The target is a DUF971 domain-containing protein from Pseudomonadota.

Target sequence: MMNVPHEIRLNAERNVLTLVYADAIYDLSAEYLRVYSPSAEVRGHGVGQEILQTGKRFVQITNLVGAGNYALKICFSDGHDSGLYDWHYLHNLAIKHDILWQDYLTRLNDAACSREFDDQAKKTVHGCGTCGKH

Starting binder: MKKEKLYLLFMIQYKKGTNEIRIKIFGPLPEKEYRKELRKQKREAREQNKKENKYETPFVRGDGSGNVEVIN

A model of the two together, with the target as the first chain:
Amino acid sequence: MMNVPHEIRLNAERNVLTLVYADAIYDLSAEYLRVYSPSAEVRGHGVGQEILQTGKRFVQITNLVGAGNYALKICFSDGHDSGLYDWHYLHNLAIKHDILWQDYLTRLNDAACSREFDDQAKKTVHGCGTCGKH
Amino acid sequence: MKKEKLYLLFMIQYKKGTNEIRIKIFGPLPEKEYRKELRKQKREAREQNKKENKYETPFVRGDGSGNVEVIN
């Protein structure tokens, strides 16, 4: 059996997606899913080119679309609609949640960026370390 | 190839009086079994709605030919 969940739940506030598997249940925030979206906007153009997502604390899920039999497309209230989460990737996000969430918080802290305000996303689209602001 | 497509059936349930959504997933299934499951789930949803539980259950196919919003 593929790692397709038996059930998906979306809460009333649209900010928590619950994945129900045979042996486990995972609650993933819309923010977590958004900041780890597998889209080019987030992953950039290669290893070490990931673009730190900021200001996503209050993002909500606005749409879920089944894509073929292999993926779930998740759309967000900030207009991000390019994330196609295949079932394996989605399961990986669920099982590694605590590690990945901590990694995200560490990256925010190291960059002096905020979950509430999107003040760093406008600087560069290149994602290299040559950001010339100071 | 052409005959080996597998489908996911999404059965969407809305709880009366809330905005909570529950989506049950069946499959992956070959098309013939998928169509049988779809008819079964539609019938059971109608029978449930006749009682006291209210489920509005749109069924969608999970392949690329019918990409459909699972929620609004």
């Amino acid at each position: 059996m593929m790692n397709v969940p038996h059930e998906i739940r979306l809460n009333a506030e649209r900010n928590v997606l619950t994945l129900v598997y045979a042996d486990a249940i995972y609650d993933l925030s819309a923010e977590y899913l958004r900041v780890y979206s597998p889209s080019a906007e987030v992953r950039g153009h290669g290893v070490g080119q990931e673009i730190l997502q900021t200001g996503k604390r209050f993002v909500q899920i606005t749409n879920l679309v089944g894509a073929g039999n292999y993926a779930l497309k998740i759309c967000f209230s900030d207009g991000h609609d390019s994330g196609l989460y295949d079932w394996h990737y989605l399961h990986n996000l669920a099982i590694k949640h605590d590690i990945l969430w901590q990694d995200y918080l560490t990256r925010l802290n190291d960059a002096a960026c905020s979950r509430e305000f999107d003040d760093q996303a406008k600087k560069t689209v290149h994602g290299c370390g040559t950001c010339g602001k100071h | 190839m052409k005959k080996e497509k597998l489908y996911l059936l999404f059965m969407i349930q809305y709880k009366k009086g809330t905005n909570e959504i529950r989506i049950k997933i069946f499959g992956p299934l070959p098309e013939k079994e998928y169509r049988k499951e779809l008819r079964k789930q539609k019938r059971e949803a109608r029978e449930q709605n006749k009682k006291e539980n209210k489920y509005e259950t749109p069924f969608v196919r999970g392949d690329g030919s019918g990409n459909v919003e699972v929620i609004n």

All structures and binding outcomes here are predictions from computer models, not measurements.

What happens with G62Q, which adds a side chain in the binder's third strand? The glycine forms a backbone hydrogen bond with target N69.

Result: The mutant scores about level with the start and is not kept. Q62 hydrogen-bonds to the backbone of target A67 and A71, and binder G64 and I71 pair with target G68 and L64. Binder L6, L8 and position 62 lose their contacts with target N69, so gains and losses may cancel.

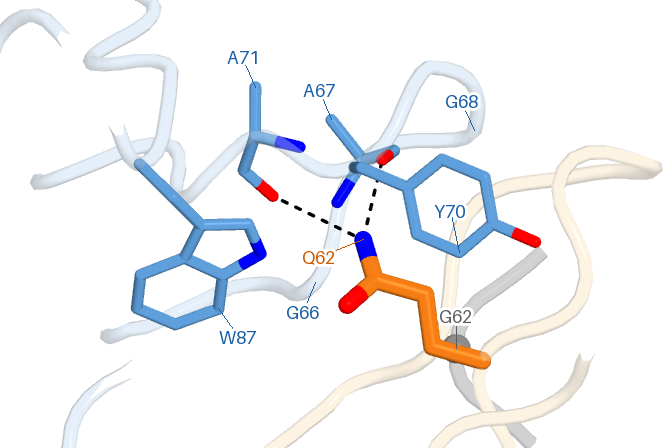
G62Q, with the old residue in gray, the new side chain in orange and target residues, including A67 and A71, in blue. Dashes in these pictures mark polar contacts in a single prediction; the text follows the consensus of the predictions, so the two can differ.

How does E69Y fare, with an aromatic ring replacing a charge in the binder's fourth strand? The glutamate only grazes target N63.

Result: Predicted binding is essentially unchanged, and the starting design stays. The tyrosine hydrogen-bonds to target R14, rests against target L64 and pairs with its backbone, while binder I71 meets target T62. These added contacts do not explain the lack of gain.

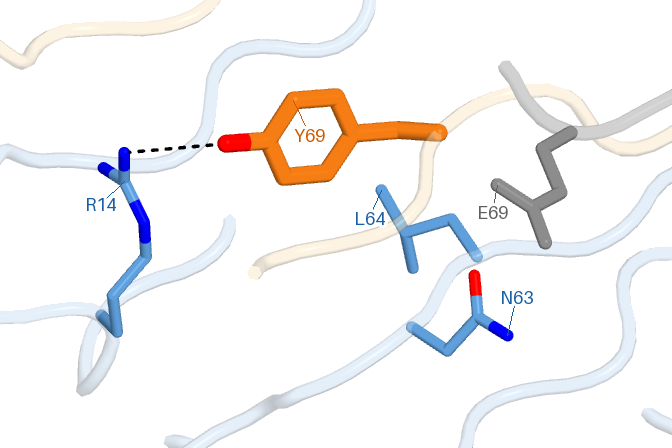
E69Y with target R14, N63 and L64, the old binder overlaid on the new pose.

Does I23L, which moves a side-chain branch in the binder's second strand, make a difference? The isoleucine pairs through its backbone with target I8.

Result: The change is predicted to weaken binding and is dropped. L23 keeps the pairing and adds side-chain contact with target I8, but binder L8 loses target V4. Isoleucine branches next to the backbone, which suits a strand, so leucine may support this segment less well.

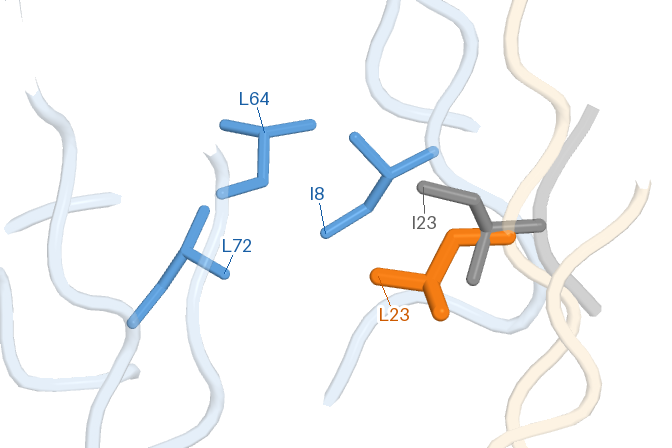
I23L with target I8, L64 and L72.

What comes of lengthening an amide in a binder loop with N19Q? The asparagine lies against target A12 and makes a backbone hydrogen bond to target R14.

Result: The two designs score alike, so N19 stays. Glutamine preserves both interactions, and binder N67 picks up contact with target V65. The loop seems to accommodate the extra length without profiting from it.

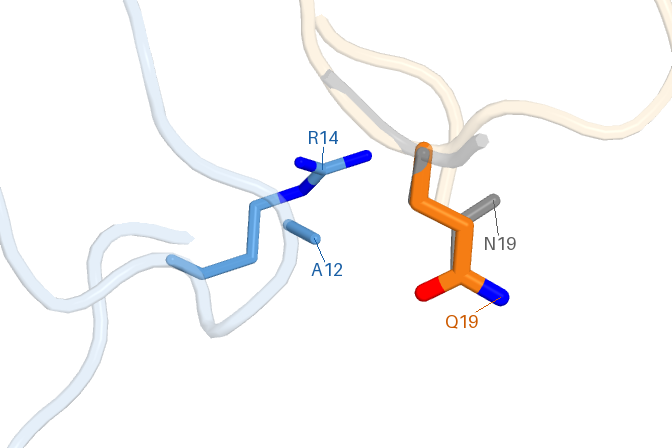
N19Q beside target A12 and R14.

What if P28R puts a long, charged side chain in another binder loop? The proline sits against target M2.

Result: This mutant is expected to be a much weaker binder and is discarded. R28 still reaches target M2, but binder L8 loses target V4, and both binder L8 and F10 lose target W87. Proline's rigidity may help hold those nonpolar side chains in place.

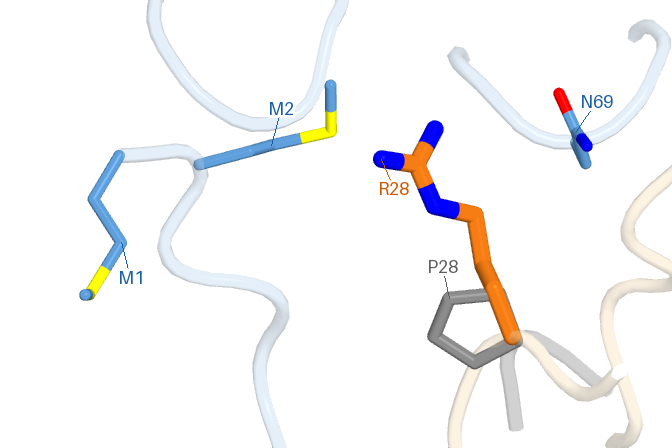
P28R with target M1, M2 and N69.

How does the uncharged P28Q compare with the start? It replaces the same binder proline that touches target M2.

Result: It scores far below the start, and proline remains. Q28 contacts target M1 and hydrogen-bonds to its backbone, but the same contacts with target V4 and W87 disappear. Matching losses from charged and neutral replacements suggest that the missing proline is the problem.

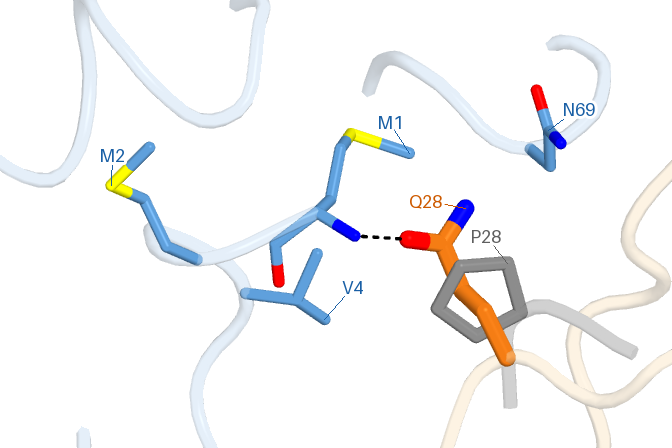
P28Q with target M1, M2, V4 and N69.

Does exchanging one positive side chain for another, K24R, matter in the binder's second strand? The lysine only brushes target H6 and E7.

Result: The score hardly moves, and the change is not kept. Arginine is just as peripheral, which probably explains the tie. Binder R22 no longer lies close to the like-charged target R9, with no evident benefit.

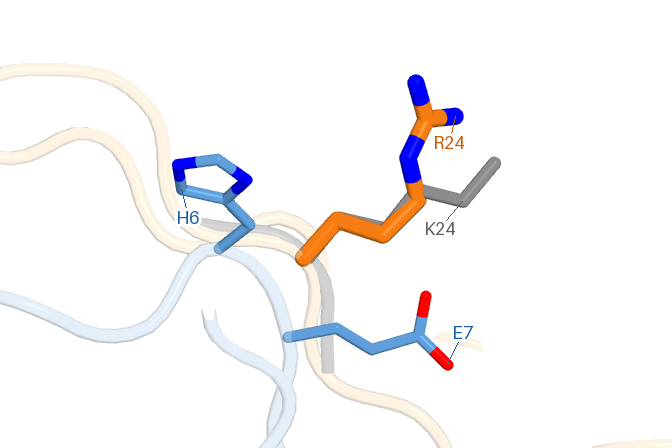
K24R near target H6 and E7.

What does I71V do by shortening a side chain near the binder's C-terminus? This loop isoleucine has no lasting contact with the target.

Result: Binding is expected to stay about the same, so I71 remains. Valine skims target N63, while binder V68 pairs with the backbone of target G66 and binder E69 meets target V65. As with E69Y, extra contacts along this stretch seem to count for little.

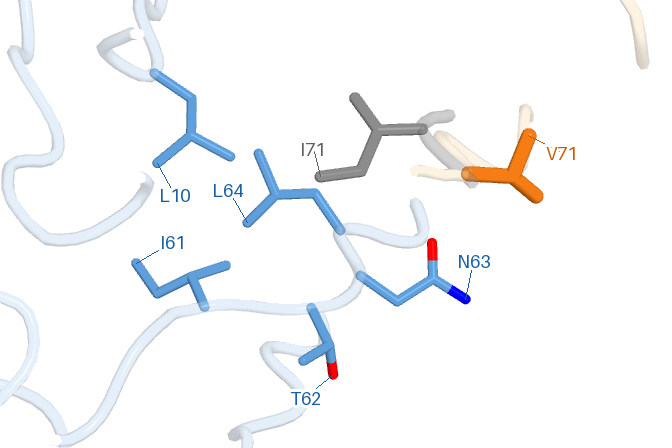
I71V with target L10 and I61 through L64.

What follows when E20L makes an acidic binder loop position nonpolar? The glutamate lies at the fringe of target L10, N11, A12 and R14.

Result: The mutant is far inferior by the score and is set aside. Leucine settles against target N11 and A12, the pose shifts, and binder I23 reaches target L64. Binder N19 loses its backbone hydrogen bond to target R14. That loss may contribute, though the contacts alone hardly explain so large a drop.

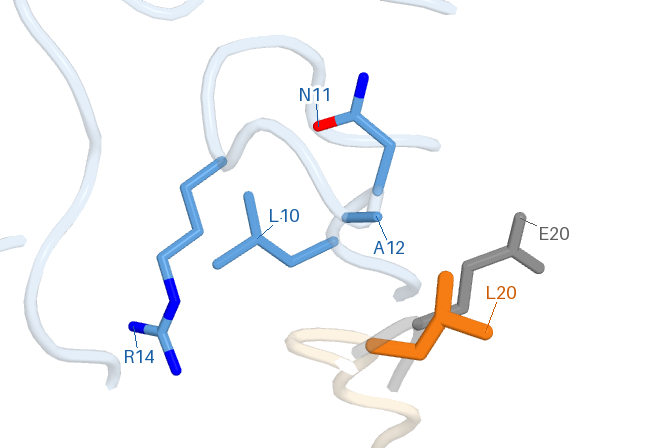
E20L with target L10, N11, A12 and R14.

How does the design respond to G64E, which puts an acidic side chain in the loop after the binder's third strand? The glycine makes only glancing contact with target G68.

Result: The change is predicted to strengthen binding, and this mutant becomes the best design so far. The pose shifts, with E64 against target N69. Binder D63 and G66 form backbone hydrogen bonds with target N69 and G68, respectively, and binder I23 meets target L64. The gain plausibly comes from this closer backbone pairing more than from the glutamate's own contact.

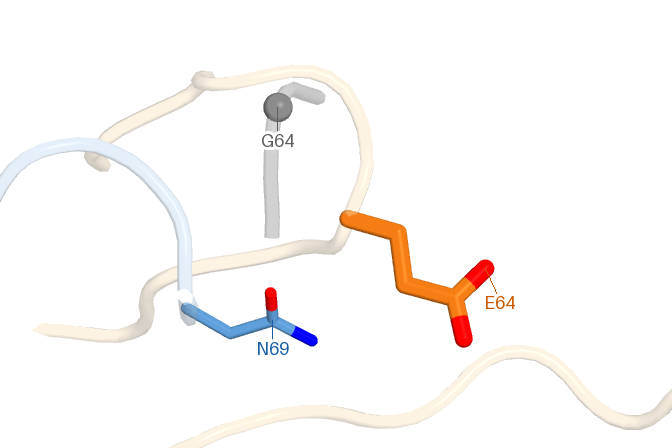
G64E beside target N69, the old binder overlaid on the new pose.

With G64E carried forward, what does I21E do in the binder's second strand? The isoleucine pairs with the backbone of target L10 and nestles against both that leucine and target R14.

Result: The mutant scores far below the best design so far and is dropped. E21 keeps the contacts with target L10 and forms a salt bridge with target R14. Binder R22 gains contact with target R9, while binder E64 leaves target N69. The salt bridge probably cannot repay the cost of placing a charge against a leucine.

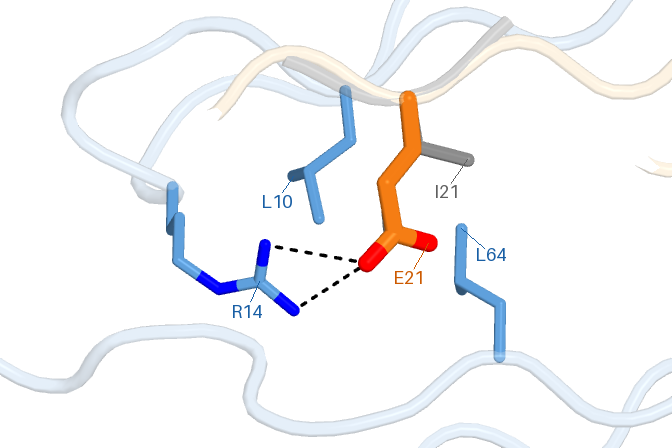
I21E with target L10, R14 and L64.

What is the effect of a small polar side chain, V68S, in the binder's fourth strand? The valine leans on target A67.

Result: Predicted binding holds roughly steady, and valine stays. Serine only grazes target G66 and A67. Binder N19 stops resting against target R14, and binder E64 loses target N69, suggesting that these side-chain contacts carry little weight.

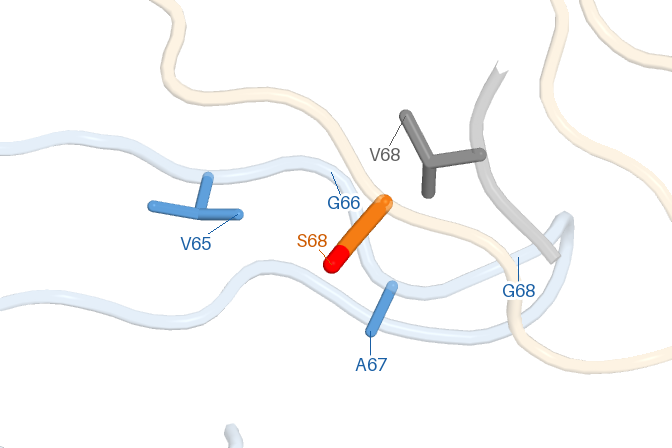
V68S with target V65 through G68.

How does N19Q fare now that G64E is present? Here binder N19 touches both target A12 and R14, with a backbone hydrogen bond to the latter.

Result: It scores about even with the best design so far and is not adopted. Glutamine gives up the side-chain contacts but keeps the hydrogen bond. Both tests of this change suggest that the backbone matters more here than the length of the amide.

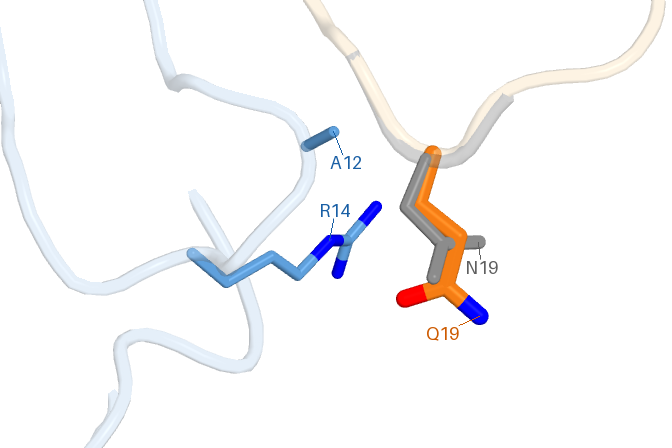
N19Q with target A12 and R14.

What happens when I23F brings an aromatic ring into the binder's second strand? The isoleucine now touches target L64 as well as pairing with the backbone of target I8.

Result: The mutant is expected to be a weaker binder, so I23 stays. Phenylalanine retains both interactions and also presses against target I8. Leucine gains that same contact and also loses ground, so isoleucine's shape and strand preference may be worth more than added contact.

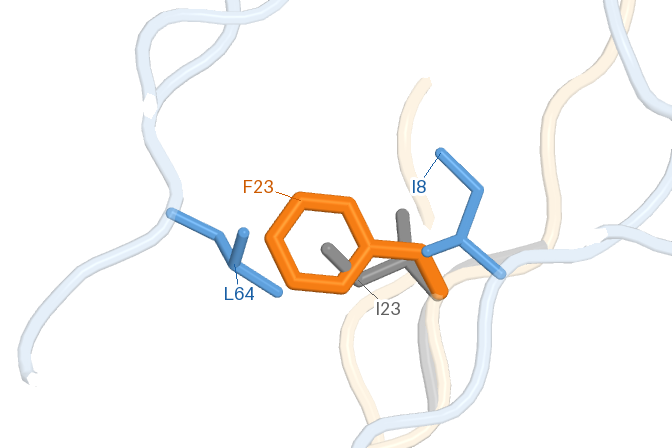
I23F with target I8 and L64.

Does removing a hydroxyl from the binder's helix with Y34F have any effect? The tyrosine makes no consistent contact with the target.

Result: The mutant is superior by the score and becomes the best design so far. F34 does not engage the target either, and binder E64 loses its contact with target N69. The interface does not explain the gain, though a better-settled binder fold is one possibility.

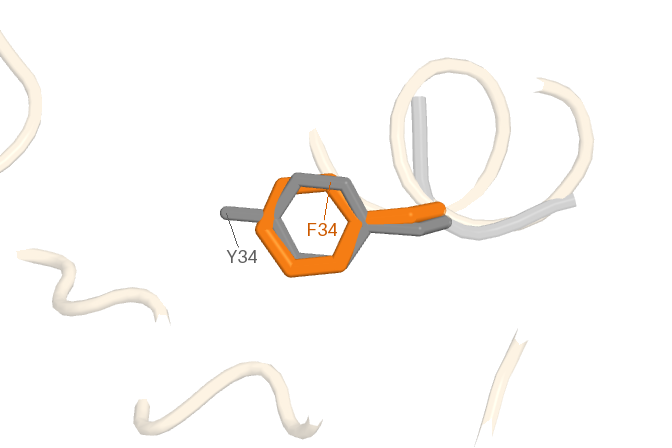
Y34F, with no target residue near enough to draw.

On the design carrying G64E and Y34F, what does adding a methyl group with G66A do? This glycine in the binder's fourth strand shares a backbone hydrogen bond with target G68.

Result: Binding is predicted to weaken sharply, and the change is rejected. Alanine loses that bond and only skims target V65 and G66. Farther away, binder R22 loses its salt bridge to target E7, and binder E20 and I23 part from target A12 and L64. The pairing may need a close approach or backbone shape that glycine allows.

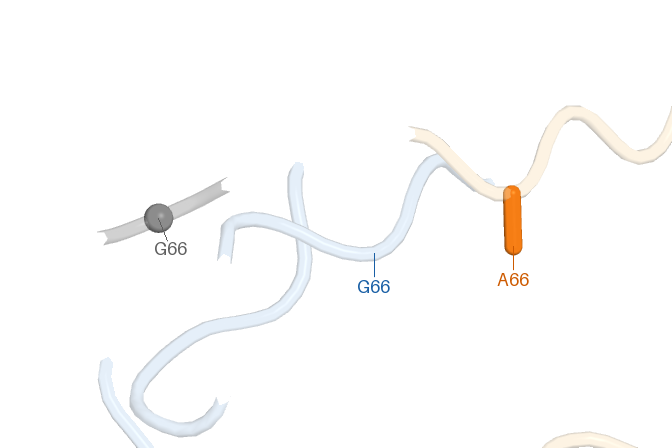
Binder G66A near target G66, the old binder overlaid on the new pose.

What about D63S, a smaller, uncharged residue in the binder's third strand? The aspartate pairs through its backbone with target N69.

Result: This mutant falls far below the best design so far by the score, and D63 stays. Serine instead hydrogen-bonds to the backbone of target G68, and binder G66 loses its pairing there. The salt bridge from binder R22 to target E7 goes, as does the contact of binder I23 with target L64. New contacts from binder I25 to target P5 and binder V70 to target L64 apparently cannot offset the disturbed pairing.

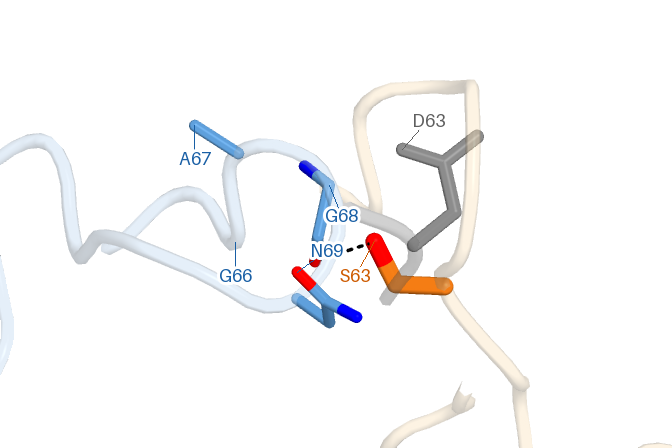
D63S with target G66 through N69, the old binder overlaid on the new pose.

Does K42R, which preserves a positive charge in the binder's helix, alter the prediction? The lysine has no stable contact with the target.

Result: The designs score about the same, and lysine is retained. Arginine also stays off the target and the interface is unchanged, as seems reasonable for a conservative change outside the binding surface.

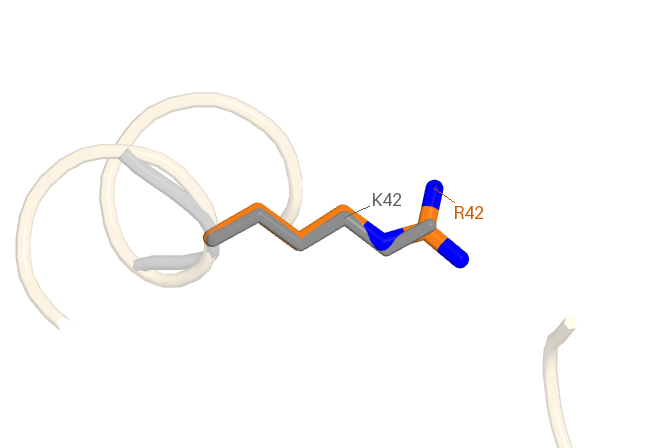
K42R, with no target residue close enough to show.

How does N67I fare, trading an amide for a branched nonpolar side chain in the binder's fourth strand? The asparagine lightly brushes target G68.

Result: The mutant is expected to be a far weaker binder and is not kept. Isoleucine makes no lasting target contact, and the contacts do not account for the drop. It may disfavor the local backbone shape next to binder G66.

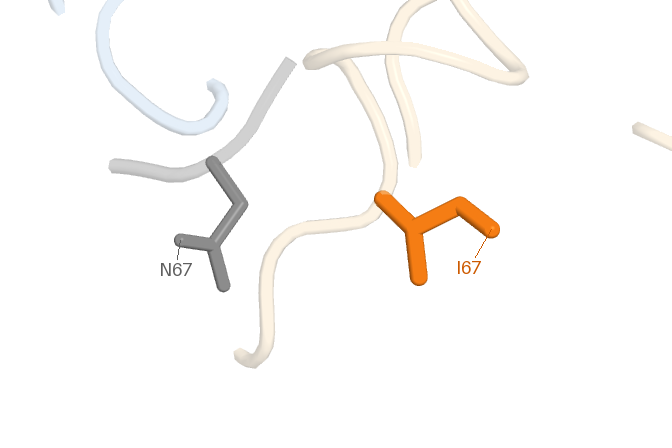
N67I, with the old binder overlaid on the new pose and no target residue near enough to draw.

The best design overall carries G64E and Y34F and scores above the start.

Final binder: MKKEKLYLLFMIQYKKGTNEIRIKIFGPLPEKEFRKELRKQKREAREQNKKENKYETPFVRGDESGNVEVIN

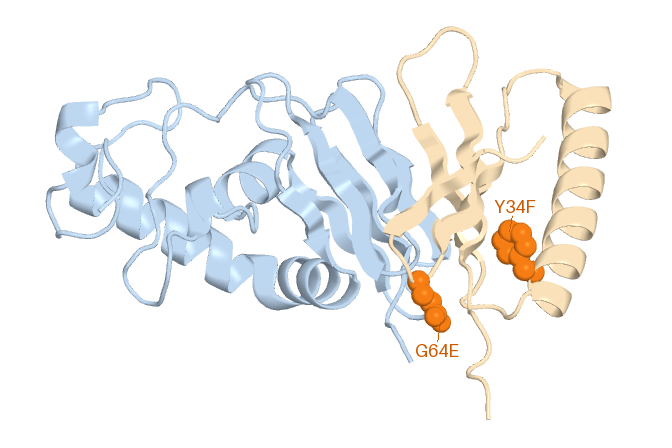
The final complex, with the target in pale blue, the binder in pale orange and the side chains changed by Y34F and G64E as orange spheres.

The predictions favor a binder that pairs its backbone with two parts of this target. Along the target strand, binder I21, I23 and I25 pair with target L10, I8 and H6, while the positive binder R22 forms a salt bridge with target E7. Isoleucine is preferred to glutamate at binder position 21, and to leucine or phenylalanine at 23. At the target loop, binder D63 and G66 pair with target N69 and G68, an arrangement that appears with glutamate at binder position 64. Here the predictions favor keeping aspartate at 63, glycine at 66 and asparagine at 67.

Nonpolar contacts complete the modeled interface: binder L8 and F10 cover target W87, apparently helped by binder P28. Away from the target, phenylalanine is preferred to tyrosine at binder position 34, while positions 19, 24, 42, 62, 68, 69 and 71 tolerate the changes tried. The predictions argue against replacing binder P28, putting leucine at binder position 20 or disturbing the loop pairing, and they give no reason to trust a change simply because it adds contacts.